# Minibinder interface with an EF-hand domain-containing protein

Target, an EF-hand domain-containing protein: MILKSFKIKSNQKFVERLLKARTAAVSRKKIKSVGVILYLDEFADFEAFRVFFTSIDIRDNRVKIVAYSELDRDNEQLWDTFFNAKDFGWKGKLNRQELQEFVDSEFDLLISYYKSDILELNNMTAQSRANFKVGIADYDQRMYDLIIDVAPKDFNIFAVELKKYLNVLNKI

Starting design, a 69-residue minibinder: MINEKELDKKIYQALKELYAKTGDKEKAAEILRKRLEEAAKKYPEDYSLDGESYEDFFDFMLEEIEEEQ

Structure prediction before any mutation:
Amino acid sequence: MILKSFKIKSNQKFVERLLKARTAAVSRKKIKSVGVILYLDEFADFEAFRVFFTSIDIRDNRVKIVAYSELDRDNEQLWDTFFNAKDFGWKGKLNRQELQEFVDSEFDLLISYYKSDILELNNMTAQSRANFKVGIADYDQRMYDLIIDVAPKDFNIFAVELKKYLNVLNKI
Amino acid sequence: MINEKELDKKIYQALKELYAKTGDKEKAAEILRKRLEEAAKKYPEDYSLDGESYEDFFDFMLEEIEEEQ
Repeated sequence: MILKSFKIKSNQKFVERLLKARTAAVSRKKIKSVGVILYLDEFADFEAFRVFFTSIDIRDNRVKIVAYSELDRDNEQLWDTFFNAKDFGWKGKLNRQELQEFVDSEFDLLISYYKSDILELNNMTAQSRANFKVGIADYDQRMYDLIIDVAPKDFNIFAVELKKYLNVLNKI
Repeated sequence: MINEKELDKKIYQALKELYAKTGDKEKAAEILRKRLEEAAKKYPEDYSLDGESYEDFFDFMLEEIEEEQ
């Protein structure tokens, strides 16, 4: 396919523009709704997140998880939305309504639970209208309000640290 | 199969040269579009757009050329 490198560049510039314009979240609003962005090659335990949020009194129907894979996956079977590079157009366009609805949702909390510097994942994080953004990667600190620097396999450590920070910030 | 990154660079350079010669964005884009469509007839594996639009490409690339000026 010709023009792939320029399509990538158009999306890189789009993400950079969003990150340059981003302002820090300062709300003390309690967390009632959550979005989660996963990279399946790094972490695929959706239930771990749902169990954690239940333990801090966030209703399961207020948790939305989207998961990236380089492979096409069948979305018919699950509550969760899978996506890949084909779901992205030029200049940040999202070709699937489910992804557009995810980024347009004003979640109280977004968790970007991926370590790899992948344009499609960063695009979803940058476009998200969530009020408070938490990530585990530190390659671009403009993306997040809080970074919990753990390996993806160390979810138990992540959950303990996240709960601690949310309590200190009076968000749970 | 040719290197897709190198082909993309050559296509961008051709657009720059056509814009410089014509002084007209729409004319430059139309000339290059015709060349790419002819190339796709001869070498469909190398010049496939895989469902993408020439319009998105030209919109973005002409913006890039103007920013370089």

The site combined the target's N-terminal residues M1, I2 and L3, the lysine-rich helix that followed them, and a loop carrying W90 and K91. The binder met it with helix 1, helix 3 and the loop leading into helix 3. All structures and changes in binding described here came from computation, not measurement.

Each trial was compared with the parent sequence, meaning the best design up to that point. Replacements always refer to binder positions.

## 1. S48T

S48, in the binder's loop, formed a backbone-to-backbone hydrogen bond with target I2. Binding was predicted to be essentially unaffected by S48T, and the parent sequence was retained.

Threonine kept that bond and added one to the backbone of target M1, with no evident benefit. A bond between main chains can survive a change of side chain, which may explain the tolerance.

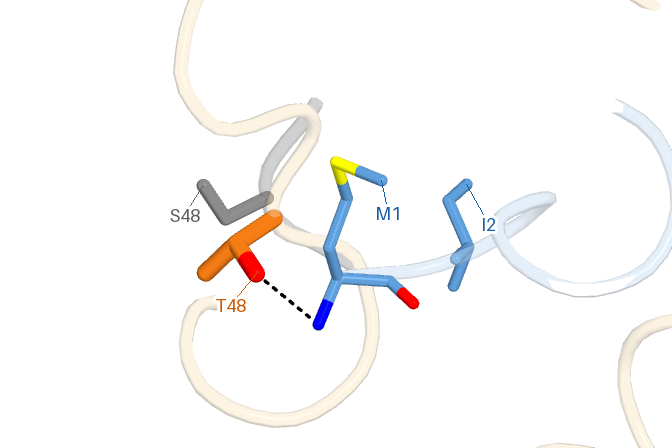
S48T beside target M1 and I2, with the old side chain in gray, the new one in orange and target residues in blue. Only one of the repeated predictions is pictured each time, with dashes for its possible hydrogen bonds; the description keeps to bonds found in a majority of the models.

## 2. E67D

E67, near the end of helix 3, formed a salt bridge with target K13. Modelled in the complex, the E67D variant was seemingly no different as a binder and was not kept.

The shorter aspartate made no steady contact with the target. This peripheral salt bridge probably contributed little.

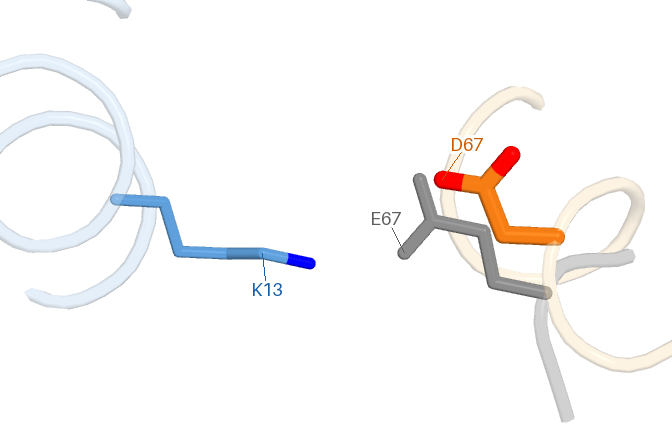
E67D and target K13.

## 3. K5Y, I11L, Y12R, S48L

In helix 1, K5 had no steady target contact, I11 packed against target I2 and L3, and Y12 lay against target F6. Loop residue S48 made the backbone bond to I2. K5Y, I11L, Y12R and S48L were evaluated together, and the computed call was strongly unfavorable. The parent sequence stood.

The variant could not be placed reliably on the target. Y12R may have hurt by trading an aromatic partner of F6 for a positive charge near a lysine-rich helix, but its effect was not separated from the others.

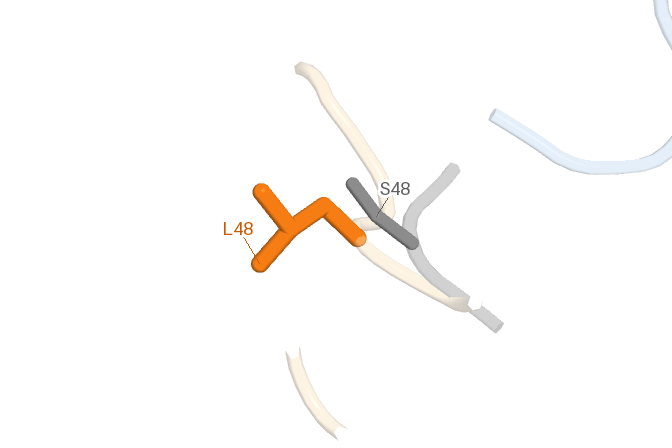
S48L, with the variant laid onto the parent's pose and no target residue near enough to draw.

## 4. S48T, D50G, F57I, E64L

This trial combined S48T, at the backbone bond to target I2, with D50G, F57I and E64L. Loop residue D50 had rested on target M1. In helix 3, F57 had packed against target L3 and W90, while E64 had formed salt bridges with target K9 and K13 and lain along the latter. Predicted binding was enhanced, and all four replacements entered the parent sequence.

T48 preserved the backbone bond, G50 only grazed M1, and I57 kept the partners of F57. L64 gave up the salt bridges and packed against F6, K9 and K13. Binder M61 shifted from target F6 to L3, and binder L7 lost its packing on I2.

Lysine has a long hydrocarbon stem, so leucine could plausibly cover nonpolar surface on both the lysines and F6. The gain could not be assigned to one replacement, though S48T alone had been neutral.

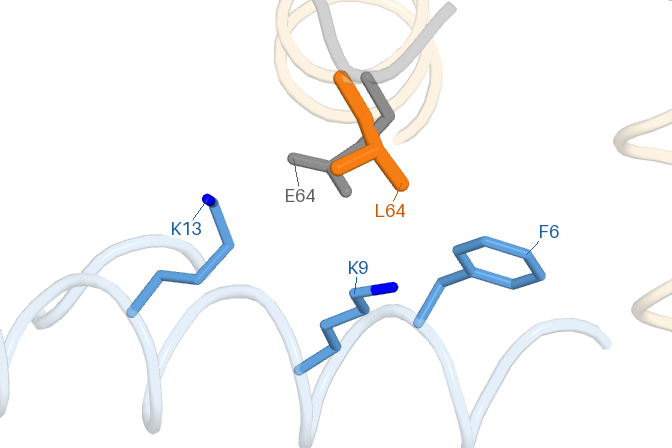
E64L with target F6, K9 and K13.

## 5. L49M

L49, in the binder's loop, packed against target I2. The modelled L49M variant appeared to be a weaker binder and was dropped.

Methionine still touched I2, so the contacts did not explain the decline. Branched leucine may have fitted the space more snugly than a flexible, unbranched chain.

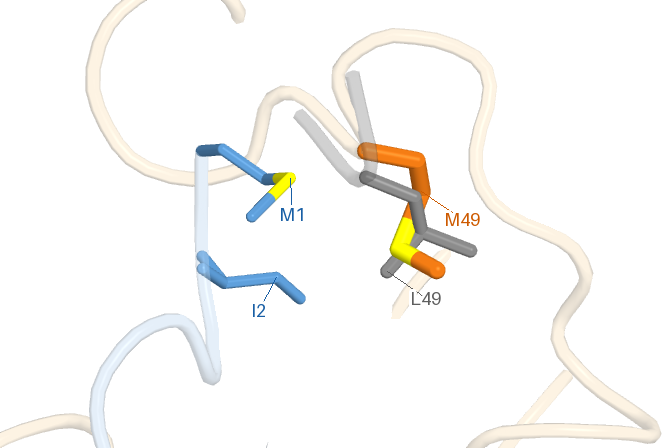
L49M near target M1 and I2.

## 6. L36Y, D46H, Y47H, M61T

L36 in helix 2 and Y47 in the loop both packed against target I2, which D46 only brushed. M61 in helix 3 packed against target L3. When L36Y, D46H, Y47H and M61T were assessed as a set, the prediction was strongly unfavorable, and none was kept.

Y36, H46 and H47 made no steady target contact, and T61 touched F6 instead of L3. Unchanged binder residues suffered too: D8 lost its packing and backbone hydrogen bond with L3, and I11 lost I2. The set seemed to have loosened the hydrophobic enclosure around the target's N-terminus, although no single cause was isolated.

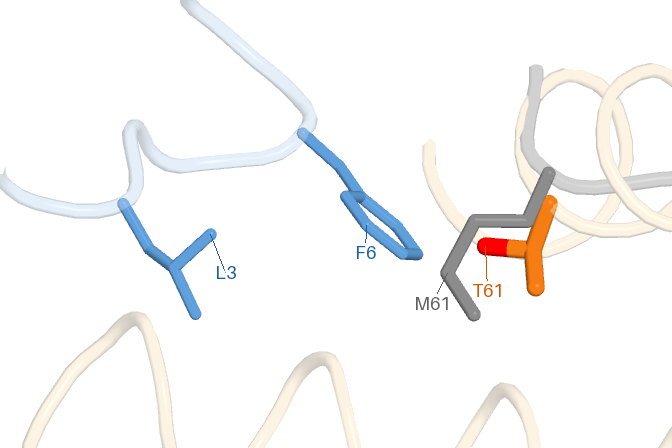
M61T with target L3 and F6.

## 7. E52D

Loop residue E52 lay against target K7, formed a salt bridge with it and hydrogen-bonded to target W90. E52D was predicted to enhance binding and was carried forward.

Aspartate kept both polar interactions and packed against W90 rather than K7. Binder T48 gained packing on target M1, while binder D56, I57 and F60 lost theirs on W90, L3 and F6, respectively. The shorter side chain may have held the same charge in place with less flexibility to lose, an advantage that the mixed contact changes alone did not reveal.

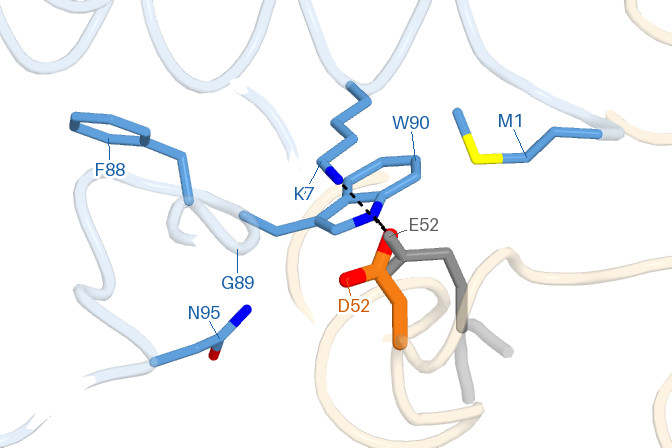
E52D among target M1, K7, F88, G89, W90 and N95.

## 8. M61L

M61, on helix 3, packed against target L3. In the modelled complex, the M61L variant was seemingly a stronger binder, and it became the parent sequence.

Leucine touched both L3 and F6, whereas methionine had reached one or the other depending on the design. Its compact, branched shape probably filled the space between them better. The same exchange in reverse had weakened predicted binding at position 49.

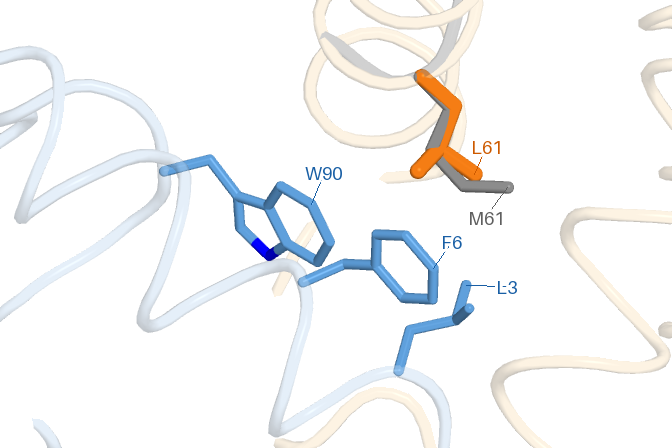
M61L with target L3, F6 and W90.

## 9. I57E

I57, on helix 3, packed against target W90. I57E was evaluated for its effect on binding, and the computed verdict was strongly unfavorable. Isoleucine stayed.

Glutamate touched L3 and W90, placing a carboxylate among hydrophobic side chains, where shedding water is likely to be costly. Binder D52 also lost its hydrogen bond and packing with W90, and binder D59 lost a salt bridge to target K91. The site's many lysines evidently did not make an acid welcome at this position.

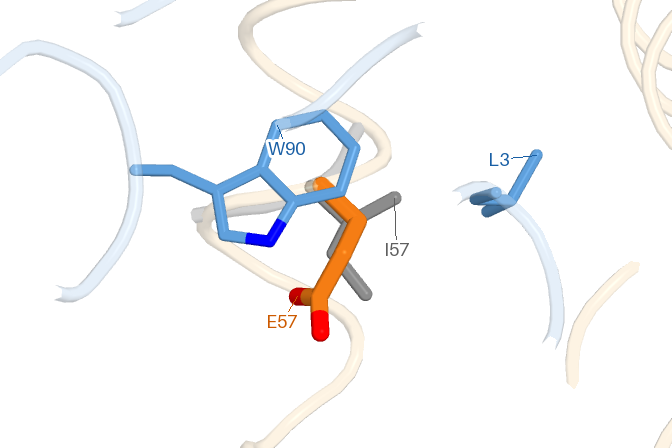
E57, from the replacement I57E, beside target L3 and W90.

## 10. L7M, Y47I, L61Y, L64F

L7 made only glancing contact with target I2, while Y47 packed against it. L61 lay against target L3 and F6, and L64 against F6 and K9. Together, L7M, Y47I, L61Y and L64F greatly diminished predicted binding, so the parent sequence was retained.

No dependable binding arrangement emerged. Aromatic rings on adjacent turns of helix 3 may have crowded F6, but the loss of the Y47 ring could also have contributed.

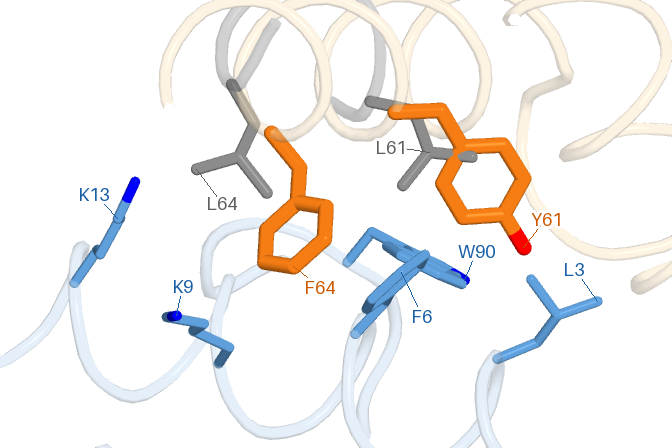
L61Y and L64F with target L3, F6, K9, K13 and W90.

## 11. L7F

L7, on helix 1, sat just within reach of target I2. The L7F variant was modelled as about equal to the parent in binding and was not adopted.

Phenylalanine did pack against I2. That residue was already surrounded by binder I11, L36, Y47 and L49, so further coverage may have had little to offer.

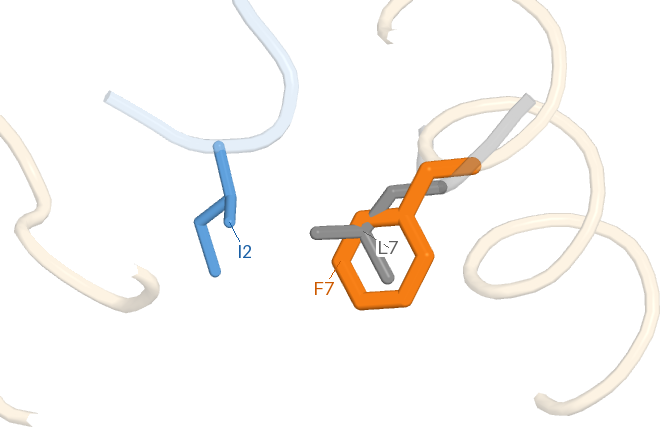
L7F and target I2.

## 12. D8G, Y12W, E63S, L64F

D8 in helix 1 hydrogen-bonded to the backbone of target L3, K4 and S5 and to the S5 side chain, and packed against L3 and F6. Y12 touched F6, E63 formed salt bridges with target R17 and K91, and L64 packed against F6 and K9. For D8G, Y12W, E63S and L64F combined, the predicted effect was strongly unfavorable, and the set was discarded.

The variant's position on the target was uncertain. An aspartate at the start of a helix can accept hydrogen bonds from exposed backbone NH groups, and glycine has no side chain to do so. Losing this cap on the target's helix was a plausible cause, as was added bulk around F6.

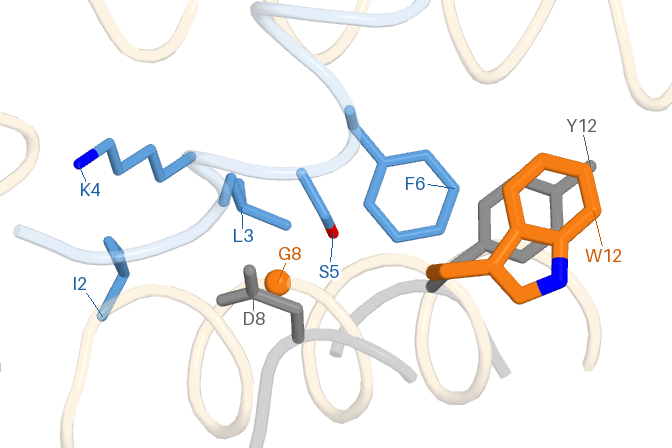
D8G and Y12W, with the variant laid onto the parent's pose, near target I2, L3, K4, S5 and F6.

## 13. I11V

I11, on helix 1, packed against target I2 and L3. Computed binding was about the same with I11V, and the parent sequence remained.

The smaller valine kept L3 but no longer reached I2. The other binder residues around I2 probably made that contact dispensable.

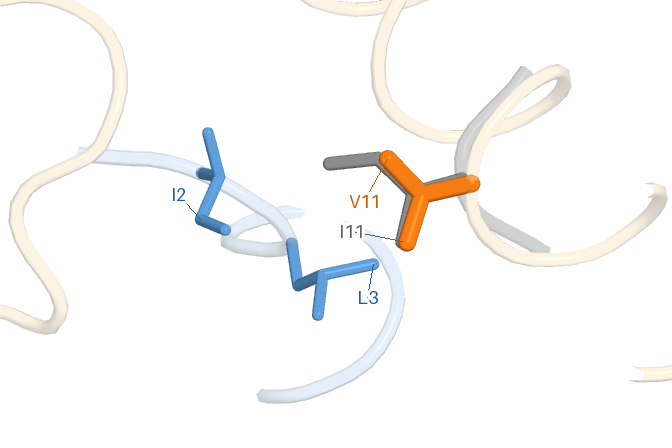
I11V with target I2 and L3.

## 14. D8M, Y47F, F60Y, E67G

D8 capped the target's helix, Y47 packed against target I2, and E67 paired with target K13. F60 sat among target K9, S10, K13, W90 and K91. The variant carrying D8M, Y47F, F60Y and E67G was predicted to be a far weaker binder and was set aside.

Modelling gave no trustworthy complex. Methionine could not supply the carboxylate of D8, and the added hydroxyl at position 60 may have fitted poorly between the target's helix and loop. Suspicion fell again on D8, although it was never replaced alone.

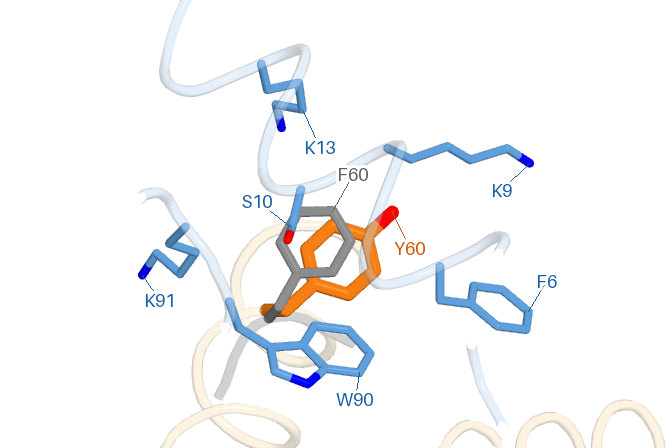
F60Y among target F6, K9, S10, K13, W90 and K91.

## 15. E63D

E63, on helix 3, formed salt bridges with target R17 and K91. E63D was evaluated, and the computed call was neutral, so glutamate stayed.

Aspartate held K91 but lost R17. As at position 67, an outer salt bridge seemed expendable, perhaps because water competes well for exposed charges.

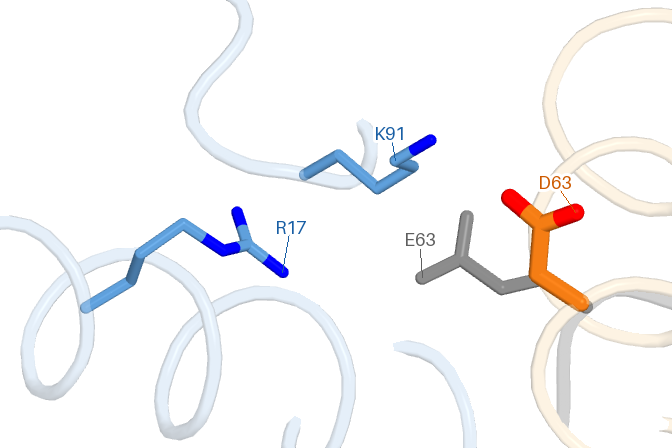
E63D with target R17 and K91.

## 16. E45D

Loop residue E45 only skimmed target M1. Binding was expected to be essentially unchanged by E45D, which was not carried forward.

Aspartate had no steady target contact. The charge was preserved, and there had probably been little interaction to lose.

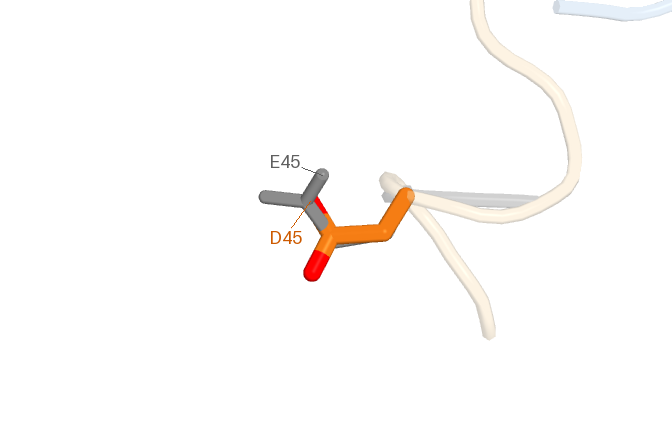
E45D, with no target residue near enough to draw.

## The resulting design

The best design overall came from trial 8: MINEKELDKKIYQALKELYAKTGDKEKAAEILRKRLEEAAKKYPEDYTLGGDSYEDIFDFLLELIEEEQ

It carried S48T, D50G, E52D, F57I, M61L and E64L. Its predicted binding was far better than that of the starting design, and its interface was modelled with confidence.

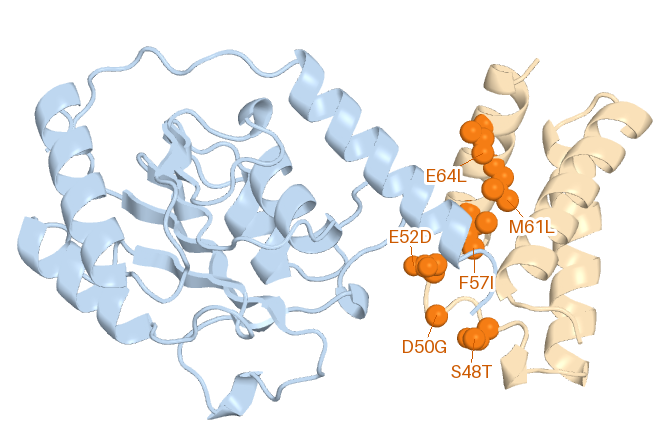
The whole final complex, with the target in pale blue, the binder in pale orange and the side chains that differ from the start as orange spheres.

## What the target wanted from a binder

The predictions favored a close-fitting hydrophobic surface over target I2, L3, F6 and W90. Binder I11, L36, Y47 and L49 enclosed I2, while Y12, L61 and L64 covered F6. Leucine was preferred to methionine at 49 and 61. Position 57 suited a nonpolar partner for W90, and F60 lay between the target's helix and its W90 loop.

The favored polar contacts were precisely placed: D8 capping the target's helix, the backbone of residue 48 pairing with I2, and aspartate rather than glutamate at 52 linking K7 and W90. Acids at 56, 59, 63 and 67 met the target's basic rim, but shortening those at 63 and 67 made little predicted difference, as did modest changes at 7, 11 and 45.

The clearest thing to avoid was a negative charge at 57. The predictions also argued against removing D8, replacing Y47 or putting aromatic rings at 61 and 64, though that evidence came only from combined replacements.